# Minibinder design against a Stenotrophomonas response regulator

The target was a response regulator from Stenotrophomonas, possibly a single domain of it.

Target sequence: MPEARPSERNVHRGDDDQIPLPETIVIADANPWVRRELNQHLHPHFGADTIADARSPSEVLQQIADPRCRVLVIDPCMPTIGQTDGIPLLRRVCCLRRDLQILVLARQPQNLLRDKALPRQIAHVCGKNISAAWLRRFIDRALAEAEAA

Starting binder: SEEARERLLDDLRFLIESFISFLKYYREIREEAEEEEEEDEDTEAKIAILRKTIRFYLESIIEILEQLQ

Predicted starting complex, target first:
């Protein structure tokens, strides 16, 4: 059942299903410089209204509650009291959205895979030093997999 | 352009180094899993994530090589 949010978009009913889905991609990183750099590279390809930011675990959880979100790009190491490595956040995300494609960006992705118990739902892990072109390809593949499901 | 080609070569080096690193770890995990009779959900998850990641890096390497021709 679609939520009856007070949105003017429902007034236009019927034909707007072909408009690009806003906020389909969430970029989650505590560092504003990382979010700015990623958005600058991703906006030309995906469109600015397709991307939403999350600066904290609570914002991640808020953003993924919207079923329009299909892809989460996340550095799980966000400062919070009681969280040191972000694995509890990833587990919570997977529990809430089993259909979500999750791309993990880590400073040292091999060490993360070696040292931590990542949920099986994680689609890919890559380094933060990856170029924006390759991150775009990660996101394109994740979107295609979300549509195939 | 020469600048675009240099960027592609830098990307290629990064992708190959990452691919090799992930592949080495994947082989270590598979060998350890074969020596143990127990199934471990964490190990199975690592294998699944590594296979997807390695495939993506390999496909990306191939794409760059095609662009460089």
């Amino acid at each position: 059942m679609p939520e009856a949010r007070p949105s003017e978009r429902n007034v236009h009913r019927g034909d707007d299903d072909q408009i690009p889905l806003p906020e389909t991609i969430v970029i989650a990183d505590a560092n504003p410089w990382v979010r700015r750099e990623l958005n600058q590279h991703l906006h030309p390809h995906f469109g600015a209204d397709t991307i939403a930011d999350a600066r904290s675990p609570s914002e991640v959880l808020q953003q993924i509650a919207d079923p329009r979100c299909r892809v989460l790009v996340i550095d799980p190491c966000m400062p919070t009291i009681g969280q040191t490595d972000g694995i509890p956040l990833l587990r919570r995300v997977c529990c809430l959205r089993r259909d979500l494609q999750i791309l993990v960006l880590a400073r040292q992705p091999q060490n993360l895979l070696r040292d931590k118990a990542l949920p099986r739902q994680i689609a890919h892990v890559c380094g933060k030093n990856i170029s924006a072109a390759w991150l775009r390809r990660f996101i394109d593949r994740a979107l295609a997999e979300a549509e195939a499901a | 352009s020469e600048e675009a080609r240099e960027r592609l070569l830098d990307d290629l080096r990064f992708l190959i180094e990452s691919f090799i690193s992930f592949l080495k770890y994947y082989r270590e995990i598979r060998e350890e899993a074969e020596e143990e009779e127990e199934e471990d959900e964490d190990t199975e998850a690592k294998i699944a994530i590594l296979r997807k990641t390695i495939r993506f890096y390999l496909e990306s390497i191939i794409e760059i090589l095609e662009q460089l021709q």

All structures and binding outcomes here were computed predictions, not measurements.

## Trial 1: Ala48Glu

Ala48, on the binder's second helix, only grazed target Arg120. With Ala48Glu, the modelled complex seemed about as tightly bound, so the starting design remained the current lead. Glu48 packed against Arg120 and formed a salt bridge, perhaps too exposed to water to add much.

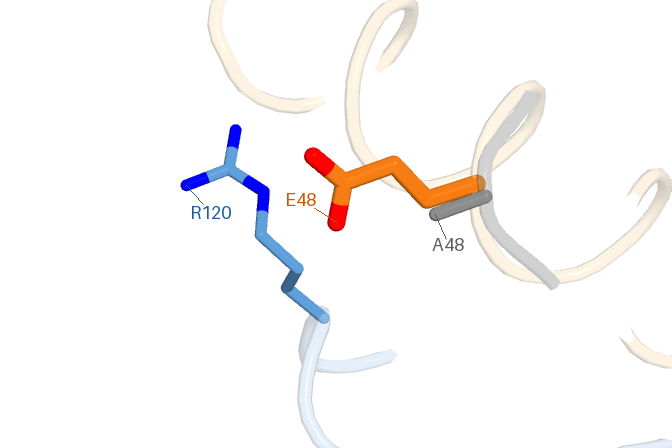
Ala48Glu beside target Arg120, with the old side chain gray, the new one orange and target residues blue. Each close-up shows one of several predicted models, with close polar atoms joined by dashes; the text follows the consensus of the predictions, so the two can differ.

## Trial 2: Phe56Ala + Tyr57Phe

On the second helix, Phe56 lay against target His124, Arg137, Phe138 and Arg141, and Tyr57 against Phe138. The predicted outcome was a large gain, and this variant became the current lead.

Ala56 kept His124 and Phe138, Phe57 kept Phe138, and binder Lys52 gained a backbone hydrogen bond to His124. Less bulk at 56 may have let the helix settle closer, while removing the hydroxyl at 57 may have suited nonpolar surroundings. Neither mutation was tested alone.

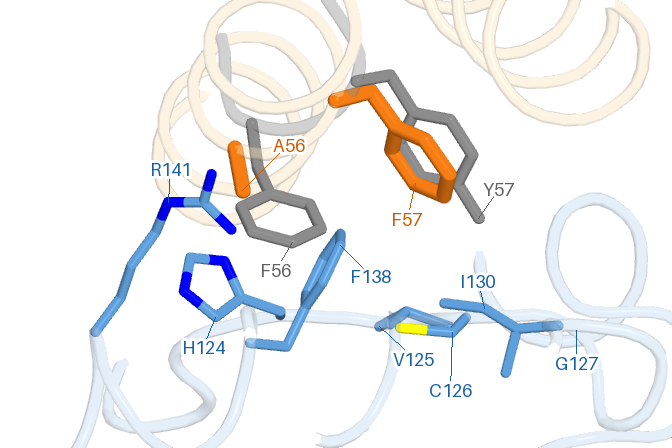
Phe56Ala + Tyr57Phe near target His124, Val125, Phe138 and Arg141.

## Trial 3: Ala48Tyr

In the current lead, Ala48 rested on target Arg120. Ala48Tyr was predicted to weaken binding sharply and was dropped. No reliable bound arrangement emerged. Since glutamate had been tolerated here, the rigid, bulky ring may have been the difficulty.

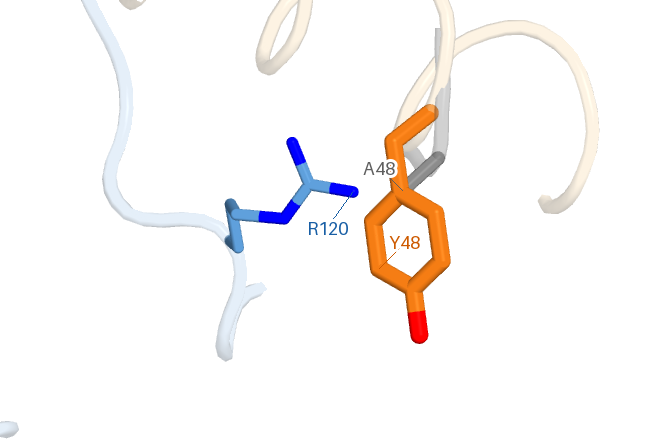
Ala48Tyr beside target Arg120.

## Trial 4: Phe14Tyr + Ala45Glu

Phe14, on the first helix, packed against target Asn129 and Ile130, while Ala45, on the second, touched Arg120. The variant was modelled as a far weaker binder and was set aside. Its placement on the target was uncertain. Either a buried hydroxyl at 14 or crowding at 45 could have been responsible.

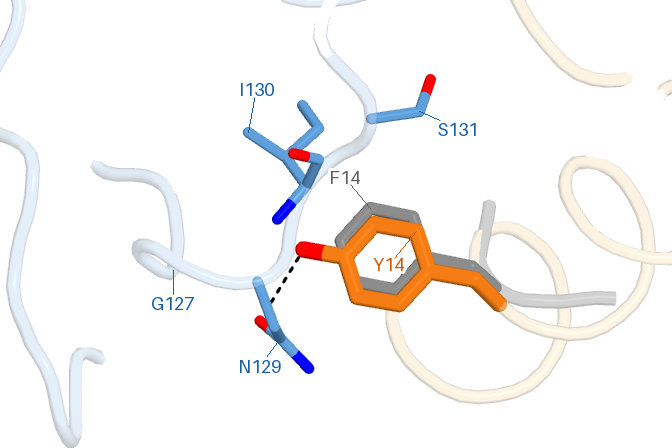
Phe14Tyr near target Gly127, Asn129, Ile130 and Ser131.

## Trial 5: Ala45Met

This mutation changed only Ala45, which sat against target Arg120. With Ala45Met, the predicted complex seemed much more loosely bound, and the current lead stood. The binder found no dependable position. Both longer replacements at 45 had now appeared in poor variants, suggesting little room there.

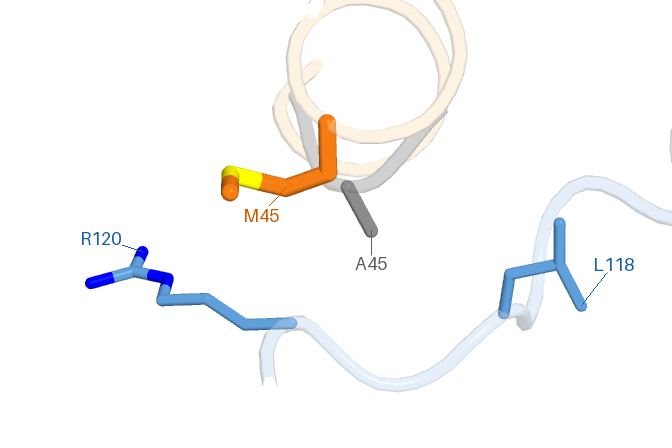
Ala45Met near target Leu118 and Arg120.

## Trial 6: Ser60Glu

Ser60, on the second helix, touched target Trp134 and hydrogen-bonded to Arg141. Against the current lead, the computed outcome was a loss, so serine stayed.

Glu60 packed on Trp134 and Arg137 and formed salt bridges with Arg137 and Arg141. However, binder Glu63 lost its Trp134 contact and its bridge to Arg141, and Ala56 shifted from His124 to Arg141. The new glutamate apparently competed with an existing one and disturbed nearby packing.

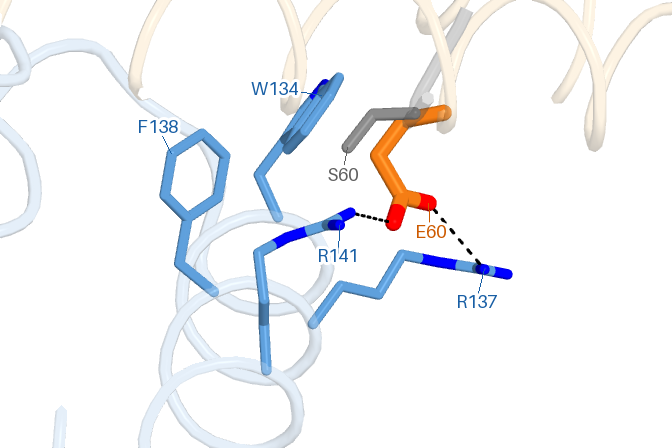
Ser60Glu among target Trp134, Arg137, Phe138 and Arg141.

## Trial 7: Lys46Glu + Glu59Asp

On the second helix, Lys46 hydrogen-bonded to the backbone of target Leu113 and Arg114, and Glu59 formed a salt bridge with Arg141. The pair was predicted to weaken binding greatly and was not kept.

The model could not place the binder with confidence. Glutamate cannot donate hydrogen bonds to backbone carbonyls as lysine does, and aspartate has less reach than glutamate, so either change could have contributed.

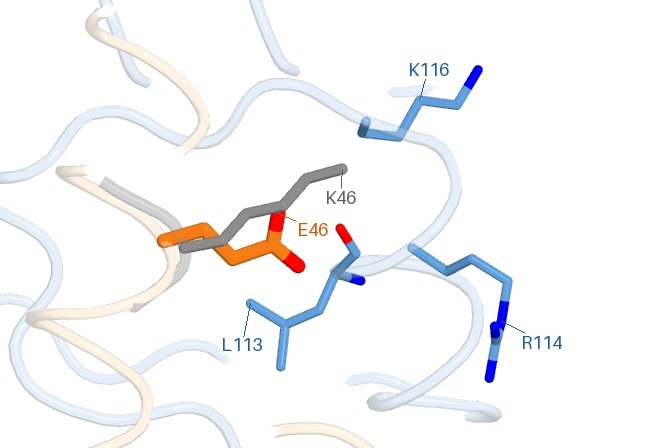
Lys46Glu, overlaid on the current lead's pose, near target Leu113, Arg114 and Lys116.

## Trial 8: Glu59Gly

Here only Glu59, the salt-bridge partner of target Arg141, was changed. The variant was a much weaker binder in the model and was discarded. Gly59 scarcely reached Arg141, and binder Glu63 lost Trp134, although Lys46 gained packing on Leu113. Besides removing the charge, glycine may have destabilized the helix.

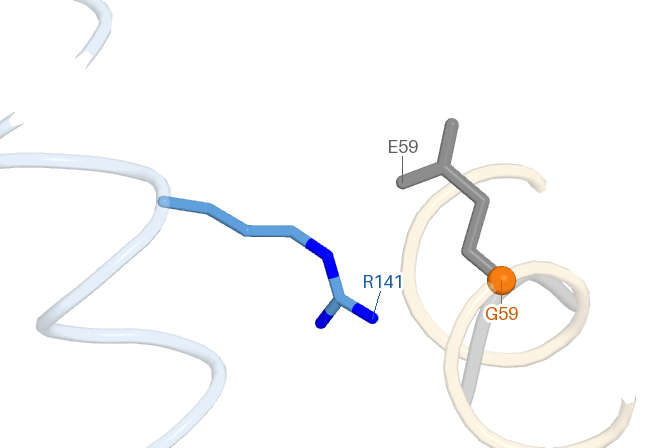
Glu59Gly beside target Arg141.

## Trial 9: Phe22Tyr + Tyr25Val

On the first helix, Phe22 packed against target Pro109, Gln110 and Leu113, and Tyr25 against Leu113 and Arg114. With both mutations, the modelled complex seemed about as tightly bound, leaving the current lead in place.

Tyr22 traded Gln110 for Val125, hydrogen-bonding to its backbone, and Val25 lay against Gln110 and Arg114. Binder Lys46 gained packing on Leu113, while Ala56 lost His124. These changes may have offset one another.

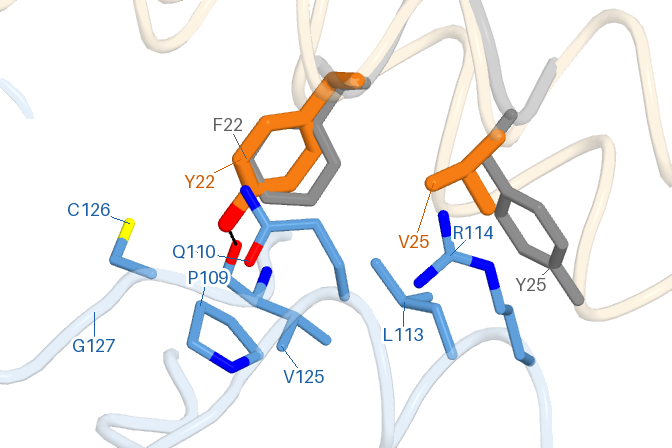
Phe22Tyr + Tyr25Val near target Pro109, Gln110, Leu113, Arg114 and Val125.

## Trial 10: Glu28Phe + Phe57Leu

Glu28, on the first helix, formed a salt bridge with target Arg114, and Phe57 packed on Phe138. The predicted outcome was a loss, and neither mutation was retained.

Phe28 made no lasting contact. Leu57 still reached Phe138, but binder Ala56 lost His124. The missing charge pair, the missing aromatic ring at 57, or both could explain the decline.

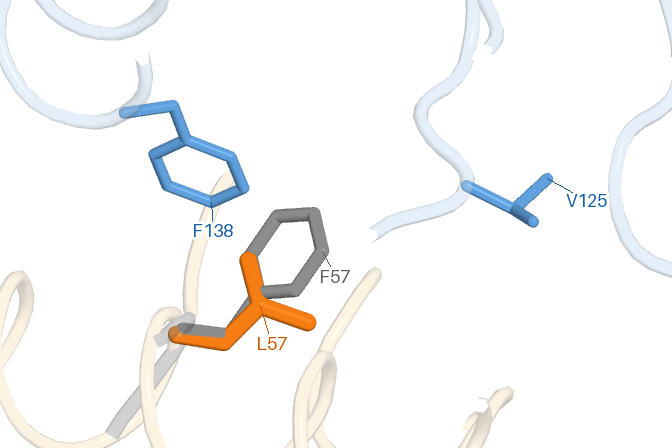
Phe57Leu near target Val125 and Phe138.

## Trial 11: Ile64Trp

Ile64, late in the second helix, packed against target Trp134. Ile64Trp was predicted to strengthen binding and became part of the current lead.

Trp64 kept that partner, and binder Phe57 gained contact with Cys126, though Lys52 lost its backbone hydrogen bond to His124. The broad indole ring probably covered the target's tryptophan better than isoleucine had.

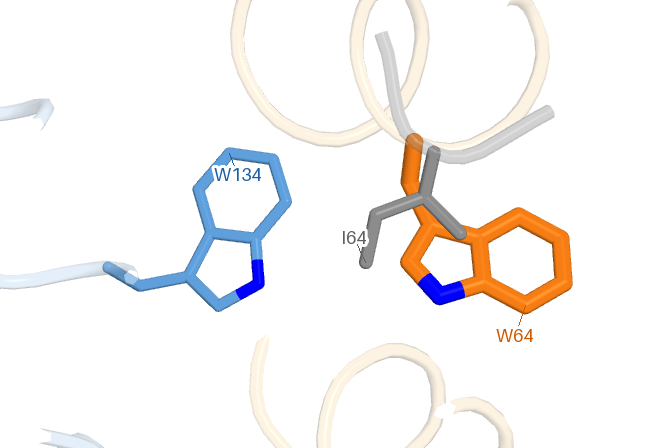
Ile64Trp beside target Trp134.

## Trial 12: Ile49Val + Ala56Val

On the second helix, Ile49 nestled among target Leu113, Leu118, Arg120 and Ile122, while Ala56 touched His124 and Phe138. The variant was modelled as a far weaker binder and was dropped.

No trustworthy complex emerged. Shortening 49 may have left a hydrophobic gap, and a branched side chain at 56 may have crowded the target. Valine also favors helices less than alanine does.

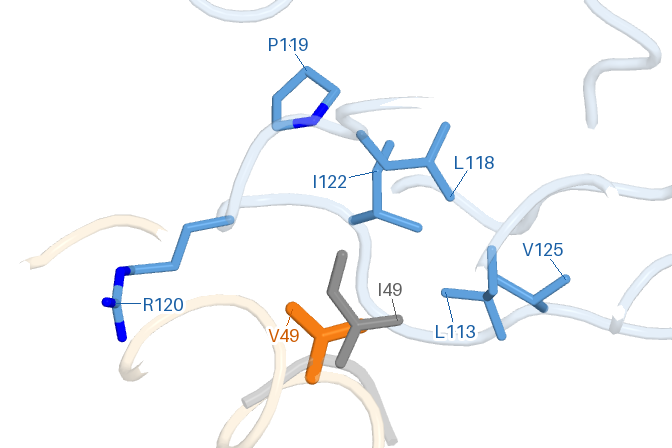
Ile49Val, overlaid on the current lead's pose, among target Leu113, Leu118, Arg120 and Ile122.

## Trial 13: Phe22Asp + Lys46Pro

Phe22 covered target Pro109, Gln110, Leu113 and Val125, and Lys46 hydrogen-bonded to the Arg114 backbone. With these mutations, the predicted complex seemed much more loosely bound, and the current lead was kept.

The binding geometry was unresolved. Aspartate would put charge on a largely nonpolar patch, while proline would remove the lysine's hydrogen bond and could distort the helix.

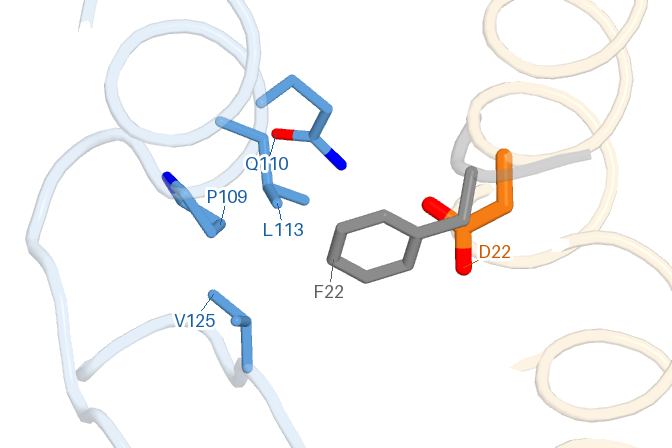
Phe22Asp, overlaid on the current lead's pose, near target Pro109, Gln110, Leu113 and Val125.

## Trial 14: Tyr25Val

Tyr25, which lay against target Leu113 and Arg114, was now replaced alone. The computed outcome was a gain, making this variant the current lead.

Val25 packed on Gln110 and Arg114, and binder Ala56 gained a backbone hydrogen bond to Arg141. Binder Ser21 lost its hydrogen bond to Gln110, and Glu59 its bridge to Arg141. The smaller residue may have seated the helices better, though the contacts did not clearly explain the gain. Trial 9 had included Tyr22 and lacked Trp64, and either difference could have masked a benefit there.

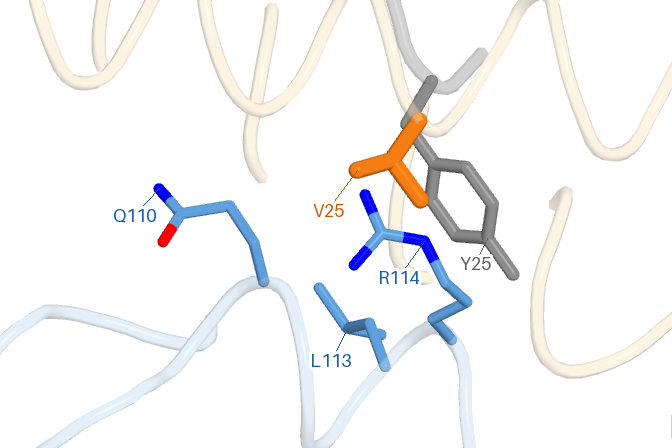
Tyr25Val near target Gln110, Leu113 and Arg114.

## Trial 15: Glu6Arg

Glu6, early in the first helix, had no persistent target contact. Glu6Arg left predicted binding essentially as it was and was not adopted. Arg6 also stayed clear of the target, which probably made the charge reversal unimportant.

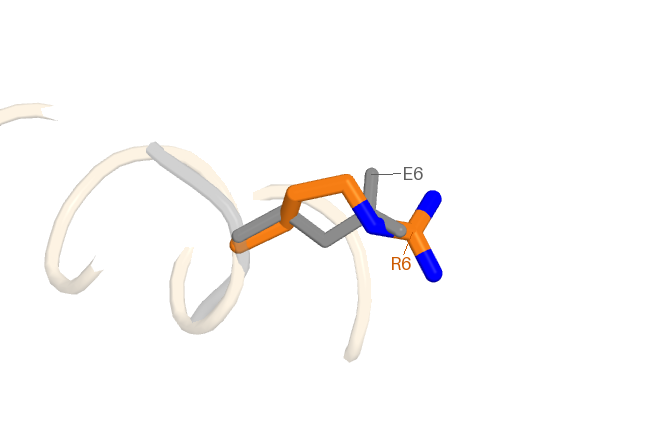
Glu6Arg, with no target residue near enough to be drawn.

## Trial 16: Ala48Glu

Ala48 still rested on target Arg120 in the current lead. The Ala48Glu variant was seemingly no different as a binder in the model, so alanine stayed. Glu48 again packed and formed a salt bridge with Arg120, but binder Ile49 lost its contact with that residue, possibly cancelling any benefit.

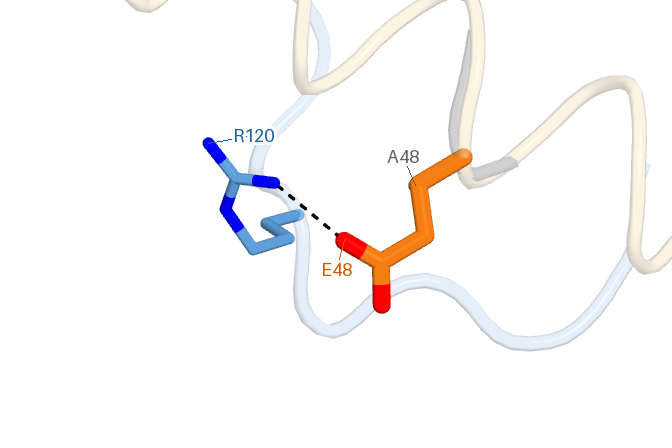
Ala48Glu beside target Arg120.

## Trial 17: Lys24Glu + Glu44Lys

Lys24, on the first helix, made no regular target contact, and Glu44, on the second, only brushed target Arg120. With both charges reversed, the modelled complex seemed about as tightly bound, and the current lead stood. Glu24 remained free and Lys44 hardly met Arg120, suggesting that both positions were peripheral.

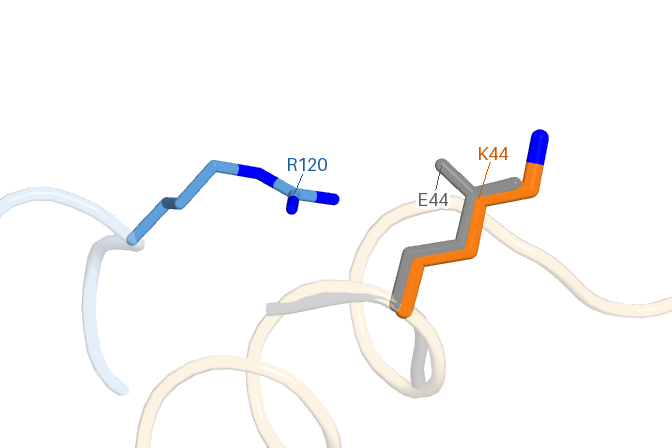
Glu44Lys near target Arg120.

## The final design

The best design came from trial 14 and carried Tyr25Val + Phe56Ala + Tyr57Phe + Ile64Trp. It was predicted to bind far better than the starting design, with a confidently modelled interface.

Final binder: SEEARERLLDDLRFLIESFISFLKVYREIREEAEEEEEEDEDTEAKIAILRKTIRAFLESIIEWLEQLQ

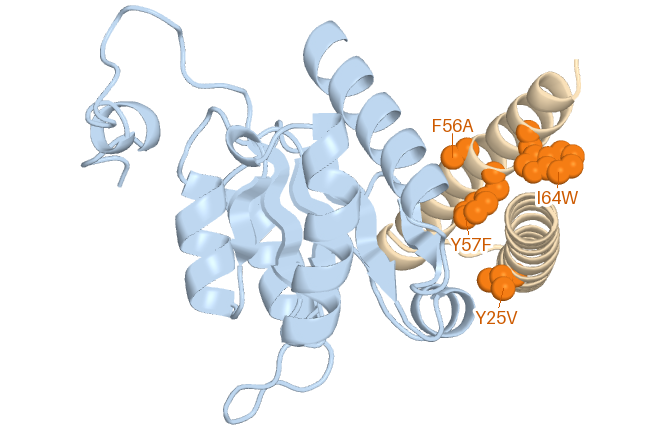
The whole final complex, with the target pale blue, the binder pale orange and the mutated side chains as orange spheres.

## What this target wants from a binder

The predictions favored well-fitted nonpolar packing. Around target Trp134 and Phe138, they favored a broad aromatic at binder position 64, and alanine at 56 paired with phenylalanine at 57, supported by Asp11, Leu15 and a small Ser60. Around target Gln110, Leu113 and Arg114, they favored an aromatic at 22, compact valine at 25 and isoleucine at 49. Binder Phe14 covered target Asn129 and Ile130.

Binder Lys46, Lys52 and Thr53 hydrogen-bonded to the target backbone, while Glu28, Asp42 and Glu63 paired with target arginines. These seemed worth preserving, although none was mutated alone. Glutamate was favored over glycine at 59, even though its salt bridge proved dispensable.

The predictions argued against longer side chains at 45, tyrosine at 48 and glycine at 59. Paired mutations also cast doubt on aspartate at 22, glutamate or proline at 46, and valine at 49 or 56. Extra salt bridges brought no predicted benefit at 48 and came with a loss at 60, while positions 6, 24 and 44 tolerated charge reversal.